The target is the putative antitermination protein Q from Escherichia coli.

Target sequence: MRDIQMVLERWGAWAASGNTGVDYSPIAAGFKGLLPSTAKPRPACSDDDGLIIENCLTRLKKKKPDEYSLLVAHYLLRISKRQIARTRKKSEKAIRIEMQIAEGFIDGCLSMLGVRLEMDDWLPKKVKND

Starting nanobody, numbered sequentially along its chain: QVQLVESGGGLVQAGGSLRLSCAASGRTSNIRNMGWFRQAPGKEREFVAVVEVRTGGTDYAHSVKGRFTISRDNAKNTVYLQMNSLKPEDTAVYYCAVRVLEGRSSYTTYWGQGTQVTVSS

Modelled complex:
Amino acid sequence: MRDIQMVLERWGAWAASGNTGVDYSPIAAGFKGLLPSTAKPRPACSDDDGLIIENCLTRLKKKKPDEYSLLVAHYLLRISKRQIARTRKKSEKAIRIEMQIAEGFIDGCLSMLGVRLEMDDWLPKKVKND
Amino acid sequence: QVQLVESGGGLVQAGGSLRLSCAASGRTSNIRNMGWFRQAPGKEREFVAVVEVRTGGTDYAHSVKGRFTISRDNAKNTVYLQMNSLKPEDTAVYYCAVRVLEGRSSYTTYWGQGTQVTVSS
């Protein structure tokens, strides 16, 4: 079972360090002055994995643009869920739930595609929990 | 081809610490990631920690985050795993692994022989 949060962390590092052809500036403008300047580096995914994940994100953007914005803010721009909640004038619980929905959408897209990511062997398996 | 040699395993009491080392030799110039995996009896091998060579970026399995630290000696192609606050469930054979870029997007993983870590209660 894939840990979708670690997948998106690896995507975020990849997207932040390279030219993906995607314009994130509308989302970044909503968080000016909040962008972390000294965040620790994270391992990036490969270009091939990054492109697969971008395809899934494009589908999310079309169907649920607000959820897409949450993933970009948190995983690419590295804004905390607490900070996102303040900016959106929502509770942190509400943001965590919406983030989980967005994460589930991407995880579902990856499952439907049936692809194995190059990173998959280098991710922890999720612990079974209810 | 890359050869990996782990050391530093052993028997330790719960709450204790160990430091694992792994030296890489051979064709090491295209190593992109160095990391640690572990395999407990009757279980599949699982990811523990990784460091990206170019950036120093690190990542950890949830079960070890905050207790284990991965680090690298750039000059010696050596990766370390500092394991603190050890628990009996950390008992496993620990494998060093490296990810080598072989072509445009083709990666190969090379594995060490493993070193036993046993945490007694």

All structures and binding effects here are computational predictions, with no experimental measurements behind them.

## Mutant 1: V98F

Val98, in the nanobody's CDR3, only grazes the target's Trp122. Replacing it with phenylalanine is predicted to be harmful. No reliable binding pose emerges, so the contacts cannot explain why, though the ring may be too bulky here. The starting design remains the reference, the best design so far.

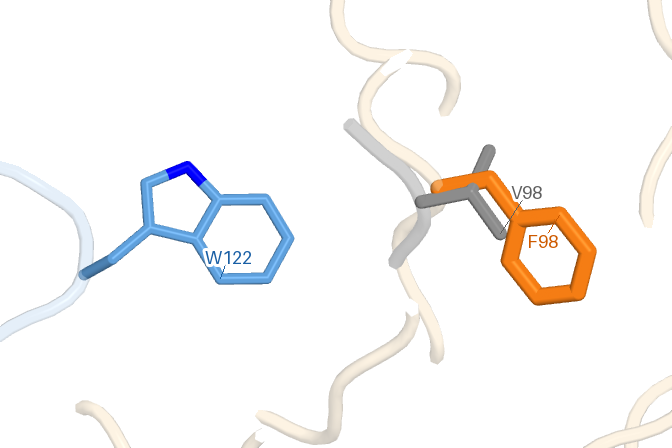
V98F beside the target's Trp122, with the old side chain in gray, the new one in orange and target residues in blue. In every panel, a dashed line is a polar contact in that particular model; only those that persist from model to model count as bonds in the text.

## Mutant 2: R99Y

Arg99 in CDR3 forms a salt bridge with the target's Glu118 and lies against its Trp122. With tyrosine here, predicted affinity decreases sharply. The complex cannot be modelled confidently, but tyrosine has neither arginine's charge nor its flexibility, and may be unable to serve both partners.

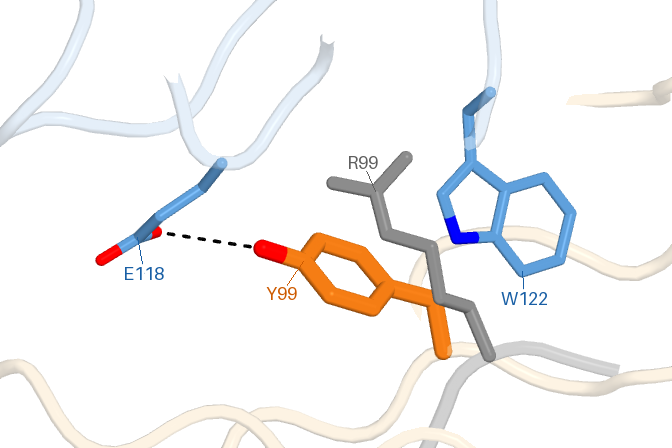
R99Y with the target's Glu118 and Trp122.

## Mutant 3: E52R + G103S

Glu52 in CDR2 rests on the target's Pro43, while Gly103 in CDR3 has no consistent partner. The double mutant is a much poorer predicted binder, and its placement is uncertain. A positive charge near the target's Arg10 and Arg42 could be unfavorable, but serine might also restrict CDR3.

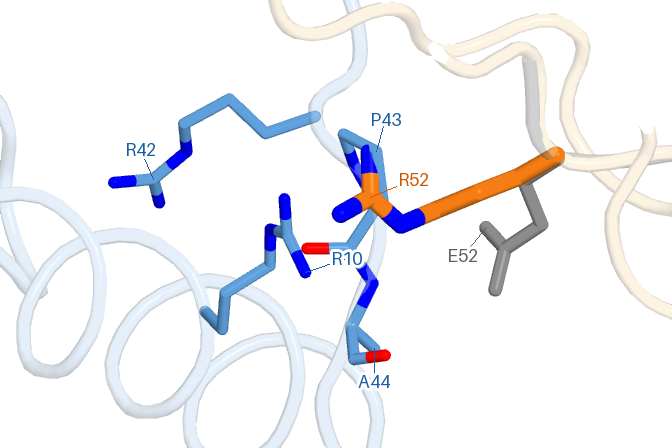
E52R, laid onto the reference's pose, with the target's Arg10, Arg42, Pro43 and Ala44.

## Mutant 4: V50A

Val50 in CDR2 packs against the target's Trp122. Trimming it to alanine gives a mutant predicted to bind far worse, with no dependable pose. The two missing methyl groups probably helped form a snug hydrophobic seat for the tryptophan.

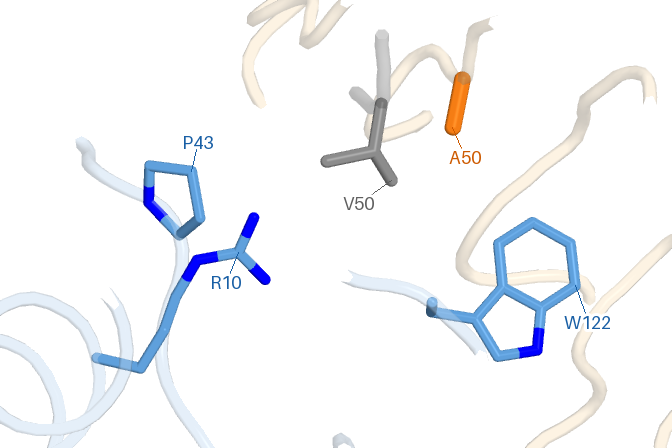
V50A with the target's Arg10, Pro43 and Trp122.

## Mutant 5: T55Y + T58V

Both CDR2 threonines brush the target loop at Pro41 and Arg42, and Thr58 also skims its Pro43. Together, the substitutions are predicted to be very harmful. Without a trustworthy pose, the cause stays open: added bulk at 55 and a lost hydroxyl at 58 are both candidates.

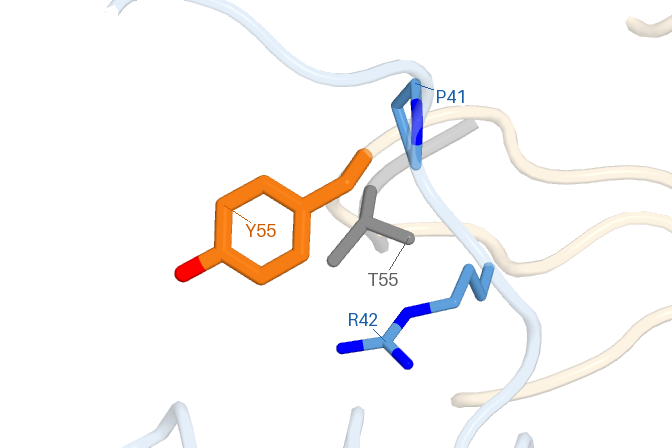
T55Y beside the target's Pro41 and Arg42.

## Mutant 6: V50Y

Here Val50, the nanobody's contact with the target's Trp122, becomes a large aromatic residue. Predicted affinity decreases steeply, and no clear binding mode appears. Taken with alanine, this suggests a space of fixed size, which one side chain underfills and the other overfills.

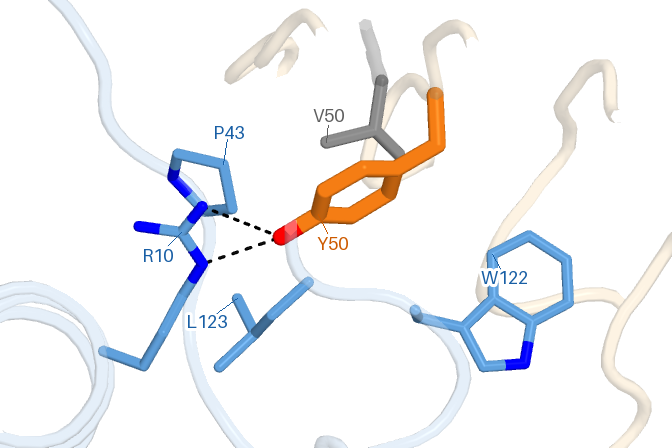
V50Y with the target's Arg10, Pro43, Trp122 and Leu123.

## Mutant 7: T55S + D59L

The nanobody's Thr55 lightly touches the target's Pro41 and Arg42. Asp59, also in CDR2, packs against the target's Met6 and Pro43 and forms a salt bridge with its Arg10. This mutant is a poorer predicted binder, with no settled pose. Leucine may leave Arg10 without a polar partner, although the serine could contribute too.

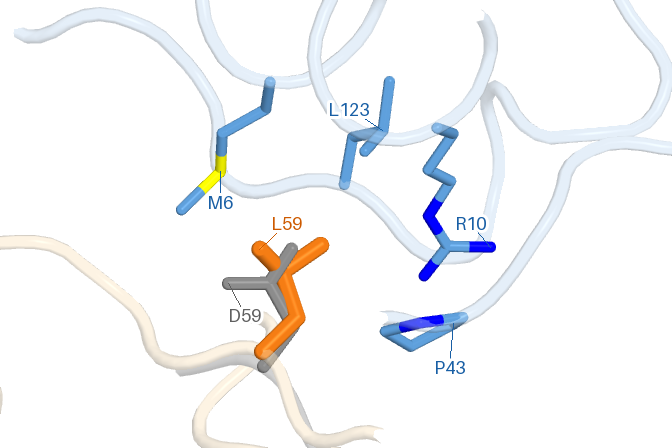
D59L with the target's Met6, Arg10, Pro43 and Leu123.

## Mutant 8: V50G + S105T

Val50 supports the target's Trp122, and Ser105 in CDR3 just reaches the target's Asp48. The pair is predicted to bind much worse, and the complex is poorly defined. Losing the valine side chain is the likelier cause, given the alanine result, but threonine's effect is not isolated.

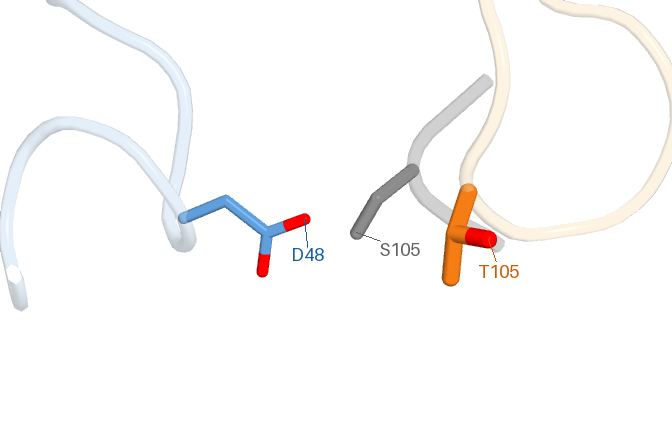
S105T, laid onto the reference's pose, beside the target's Asp48.

## Mutant 9: Y107R

Tyr107 in CDR3 lies against the target's Ser46 and Glu118. Arginine in its place is predicted to be strongly harmful. A salt bridge with Glu118 might seem plausible, but no convincing pose forms, perhaps because this spot needs the broad face of a ring. The reference is still the starting design.

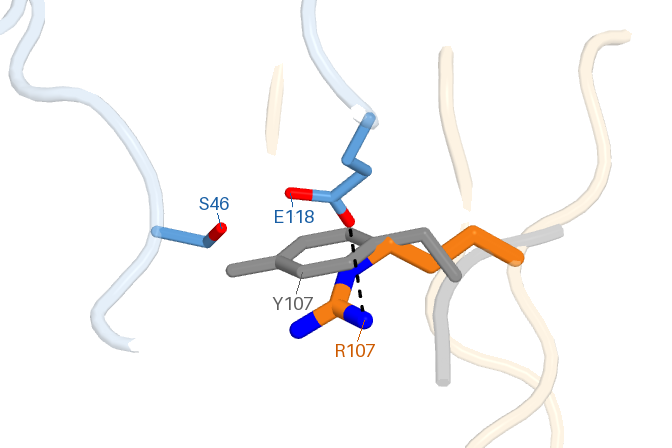
Y107R with the target's Ser46 and Glu118.

## Mutant 10: D59Q

This substitution exchanges the nanobody's Asp59, which pairs with the target's Arg10 and touches its Met6 and Pro43, for a neutral amide. Predicted affinity increases greatly, and the mutant becomes the reference.

Gln59 hydrogen-bonds to the target's Glu9, Arg10 and Met6 backbone, while packing against Met6, Arg10 and Pro43. Elsewhere, the nanobody's Phe47 gains contact with Met6, and its Thr58 makes a backbone-to-backbone hydrogen bond with the target's Pro41. Glutamine is longer than aspartate and both donates and accepts hydrogen bonds, which probably suits a helix presenting an acid and a base side by side. Leucine can offer none of these bonds.

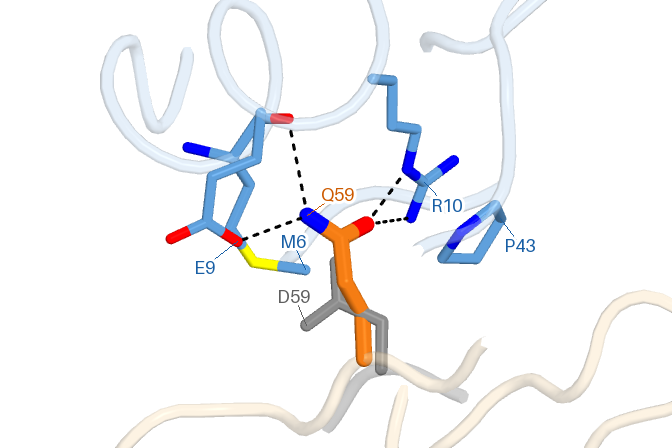
D59Q with the target's Met6, Glu9, Arg10 and Pro43.

## Mutant 11: Q59D + S105G

In the reference, Gln59 holds its hydrogen-bond network on the target helix, and Ser105 packs against the target's Asp48. Changing both gives a far poorer predicted binder.

Asp59 recovers the salt bridge with Arg10 but lacks glutamine's bonds to Glu9 and Met6, and Gly105 hardly reaches Asp48. The nanobody also loses the contacts of Phe47 with Met6 and Thr58 with Pro41, along with Thr109's hydrogen bond to the target's Trp122. Its His62 newly touches the target's Val127. The reversion probably explains much of the decline, though glycine may add to it.

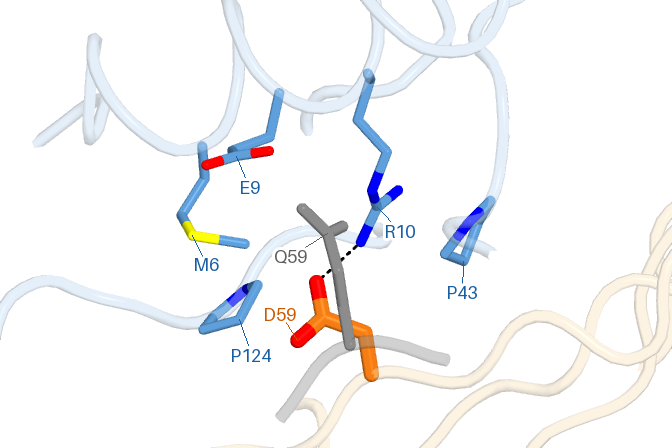
Q59D with the target's Met6, Glu9, Arg10, Pro43 and Pro124.

## Mutant 12: G35A + R104Q

Gly35 in CDR1 sits at the edge of contact with the target's Trp122, while Arg104 in CDR3 has no lasting contact. Predicted affinity decreases substantially, and no reliable pose is found. Even one methyl group at 35 might crowd the tryptophan, but the two substitutions cannot be separated.

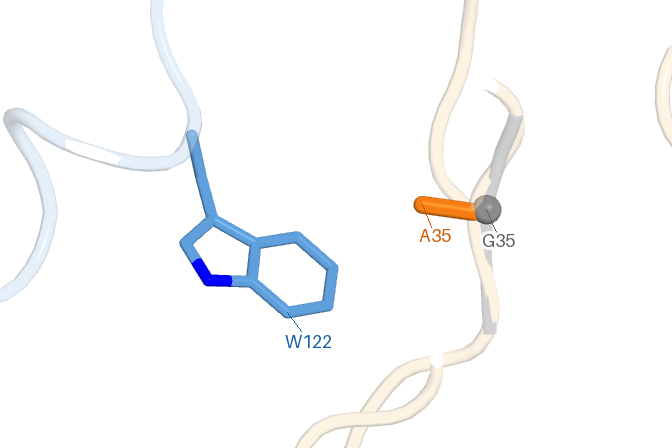
G35A beside the target's Trp122.

## Mutant 13: R32K + T109D

Arg32 in CDR1 grazes the target's Ala44 and Cys45. Thr109 in CDR3 both packs against and hydrogen-bonds to the target's Trp122. The combination is predicted to be helpful and is carried forward as the reference.

Lys32 hydrogen-bonds to the Ala44 backbone. Asp109 keeps both interactions with Trp122, despite sitting near the target's like-charged Asp121. The nanobody's Arg99 trades its salt bridge with the target's Glu118 for a hydrogen bond to that residue's backbone, and its Glu44 loses a salt bridge with the target's Lys125. The new backbone bonds may outweigh these costs, but neither substitution can be credited alone.

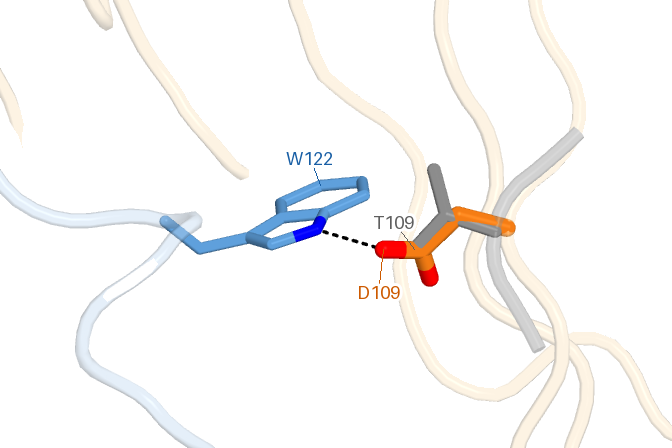
T109D beside the target's Trp122.

## Mutant 14: V50H

Val50, still resting against the target's Trp122, now becomes histidine. The mutant is predicted to bind far worse.

His50 touches the target's Pro43 as well as Trp122, but the pose shifts. The nanobody's Thr58 and Gln59 lose their hydrogen bonds to the backbones of the target's Pro41 and Met6, respectively. The larger, more polar ring seems to push the partners out of register, so an added local contact costs interactions elsewhere.

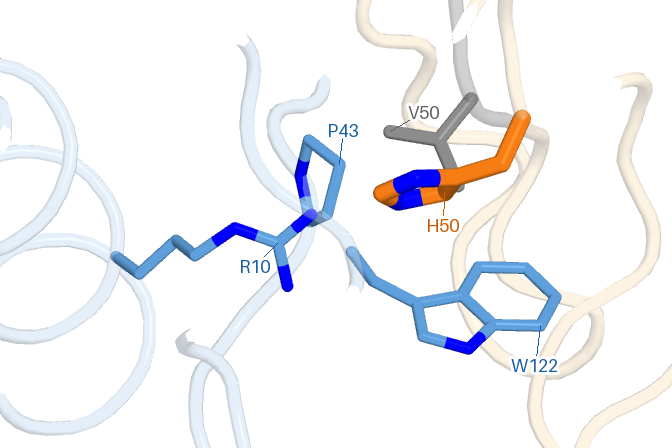
V50H with the target's Arg10, Pro43 and Trp122.

## Mutant 15: N33E + Y107W

Asn33 in CDR1 lies against the target's Trp122, and Tyr107 in CDR3 against its Glu118. This mutant is a better predicted binder and takes over as the reference.

Glu33 keeps the Trp122 contact and adds a salt bridge with the target's Arg10, while Trp107 preserves the packing on Glu118. Arg10 now lies near the nanobody's like-charged Lys32 and no longer packs against Gln59, though their hydrogen bond remains. Giving Arg10 an acidic partner without sacrificing the glutamine is a plausible benefit, but the larger ring at 107 may also contribute.

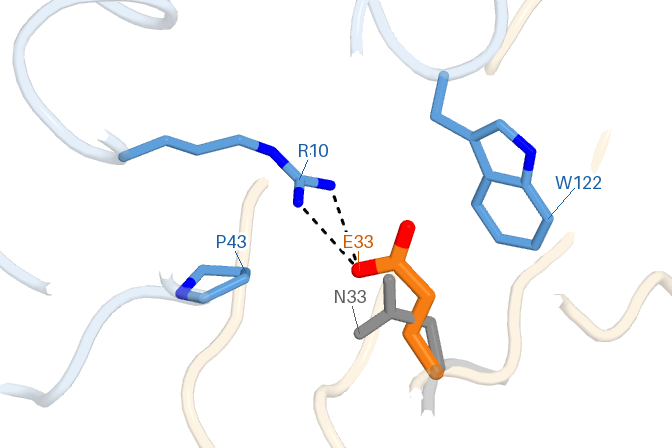
N33E with the target's Arg10, Pro43 and Trp122.

## Mutant 16: E33V + Q59D

The nanobody's Glu33 pairs with the target's Arg10 and touches its Trp122, while Gln59 bonds to the target's Met6, Glu9 and Arg10. Replacing both is predicted to be very harmful, so the reference stands.

Val33 retains the Trp122 contact, and Asp59 takes over the salt bridge but loses glutamine's bonds to Met6 and Glu9. Phe47 also loses Met6, and Lys32 moves out of range of Arg10 and gives up its bond to the target's Ala44. A salt bridge to Arg10 apparently cannot replace the wider network, although each substitution's share is unknown.

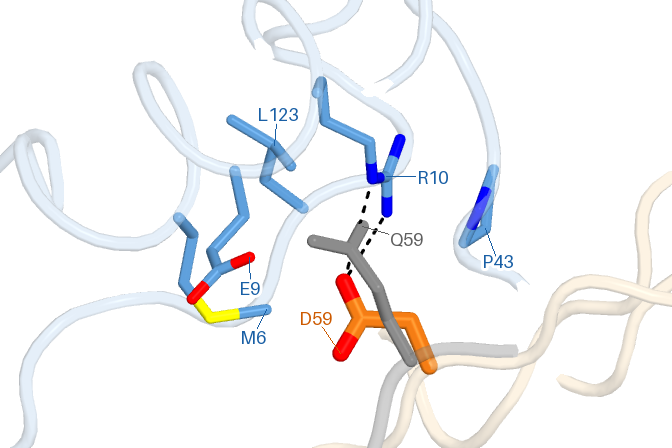
Q59D with the target's Met6, Glu9, Arg10, Pro43 and Leu123.

## What the target wants

The best design is mutant 15, carrying R32K + N33E + D59Q + Y107W + T109D. It is predicted to bind far better than the starting nanobody, with a confidently modelled interface.

Final sequence: QVQLVESGGGLVQAGGSLRLSCAASGRTSNIKEMGWFRQAPGKEREFVAVVEVRTGGTQYAHSVKGRFTISRDNAKNTVYLQMNSLKPEDTAVYYCAVRVLEGRSSWTDYWGQGTQVTVSS

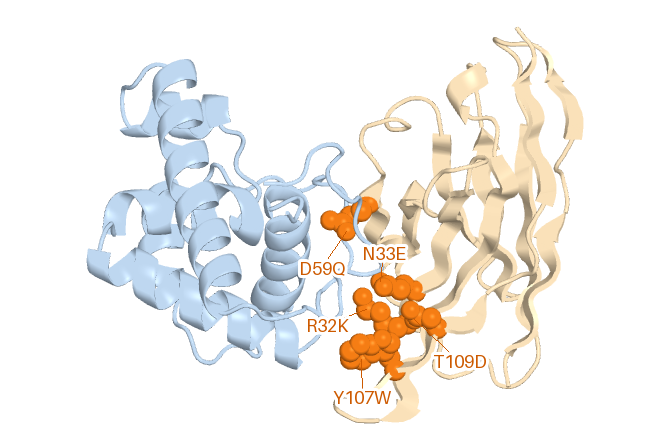
The final complex, with the target in pale blue, the nanobody in pale orange and the side chains that differ from the start as orange spheres.

The predictions favor a close-fitting pocket for the target's Trp122, lined by the nanobody's Glu33, Phe37, Phe47, Val50, Ala97, Arg99 and Asp109. Position 50 appears to need a compact hydrophobic side chain, since every smaller or larger replacement for valine fares badly. Added bulk at 98, and possibly at 35, is also disfavored.

At the target's helical Met6, Glu9 and Arg10, the predictions favor a neutral hydrogen-bond donor and acceptor at nanobody position 59. Glutamine there gives the clearest single gain. An acidic partner for Arg10 seems better placed at 33, although Glu33 arrives only alongside Trp107.

Along the target's loop from Pro41 to Ala44, the favored design makes hydrogen bonds to the backbone through Lys32, Glu52 and Thr58. At the target's Glu118, it keeps arginine at 99 and an aromatic ring at 107. The predictions argue against swapping those two roles, and against choosing a residue for a possible salt bridge at the expense of shape or several well-placed hydrogen bonds.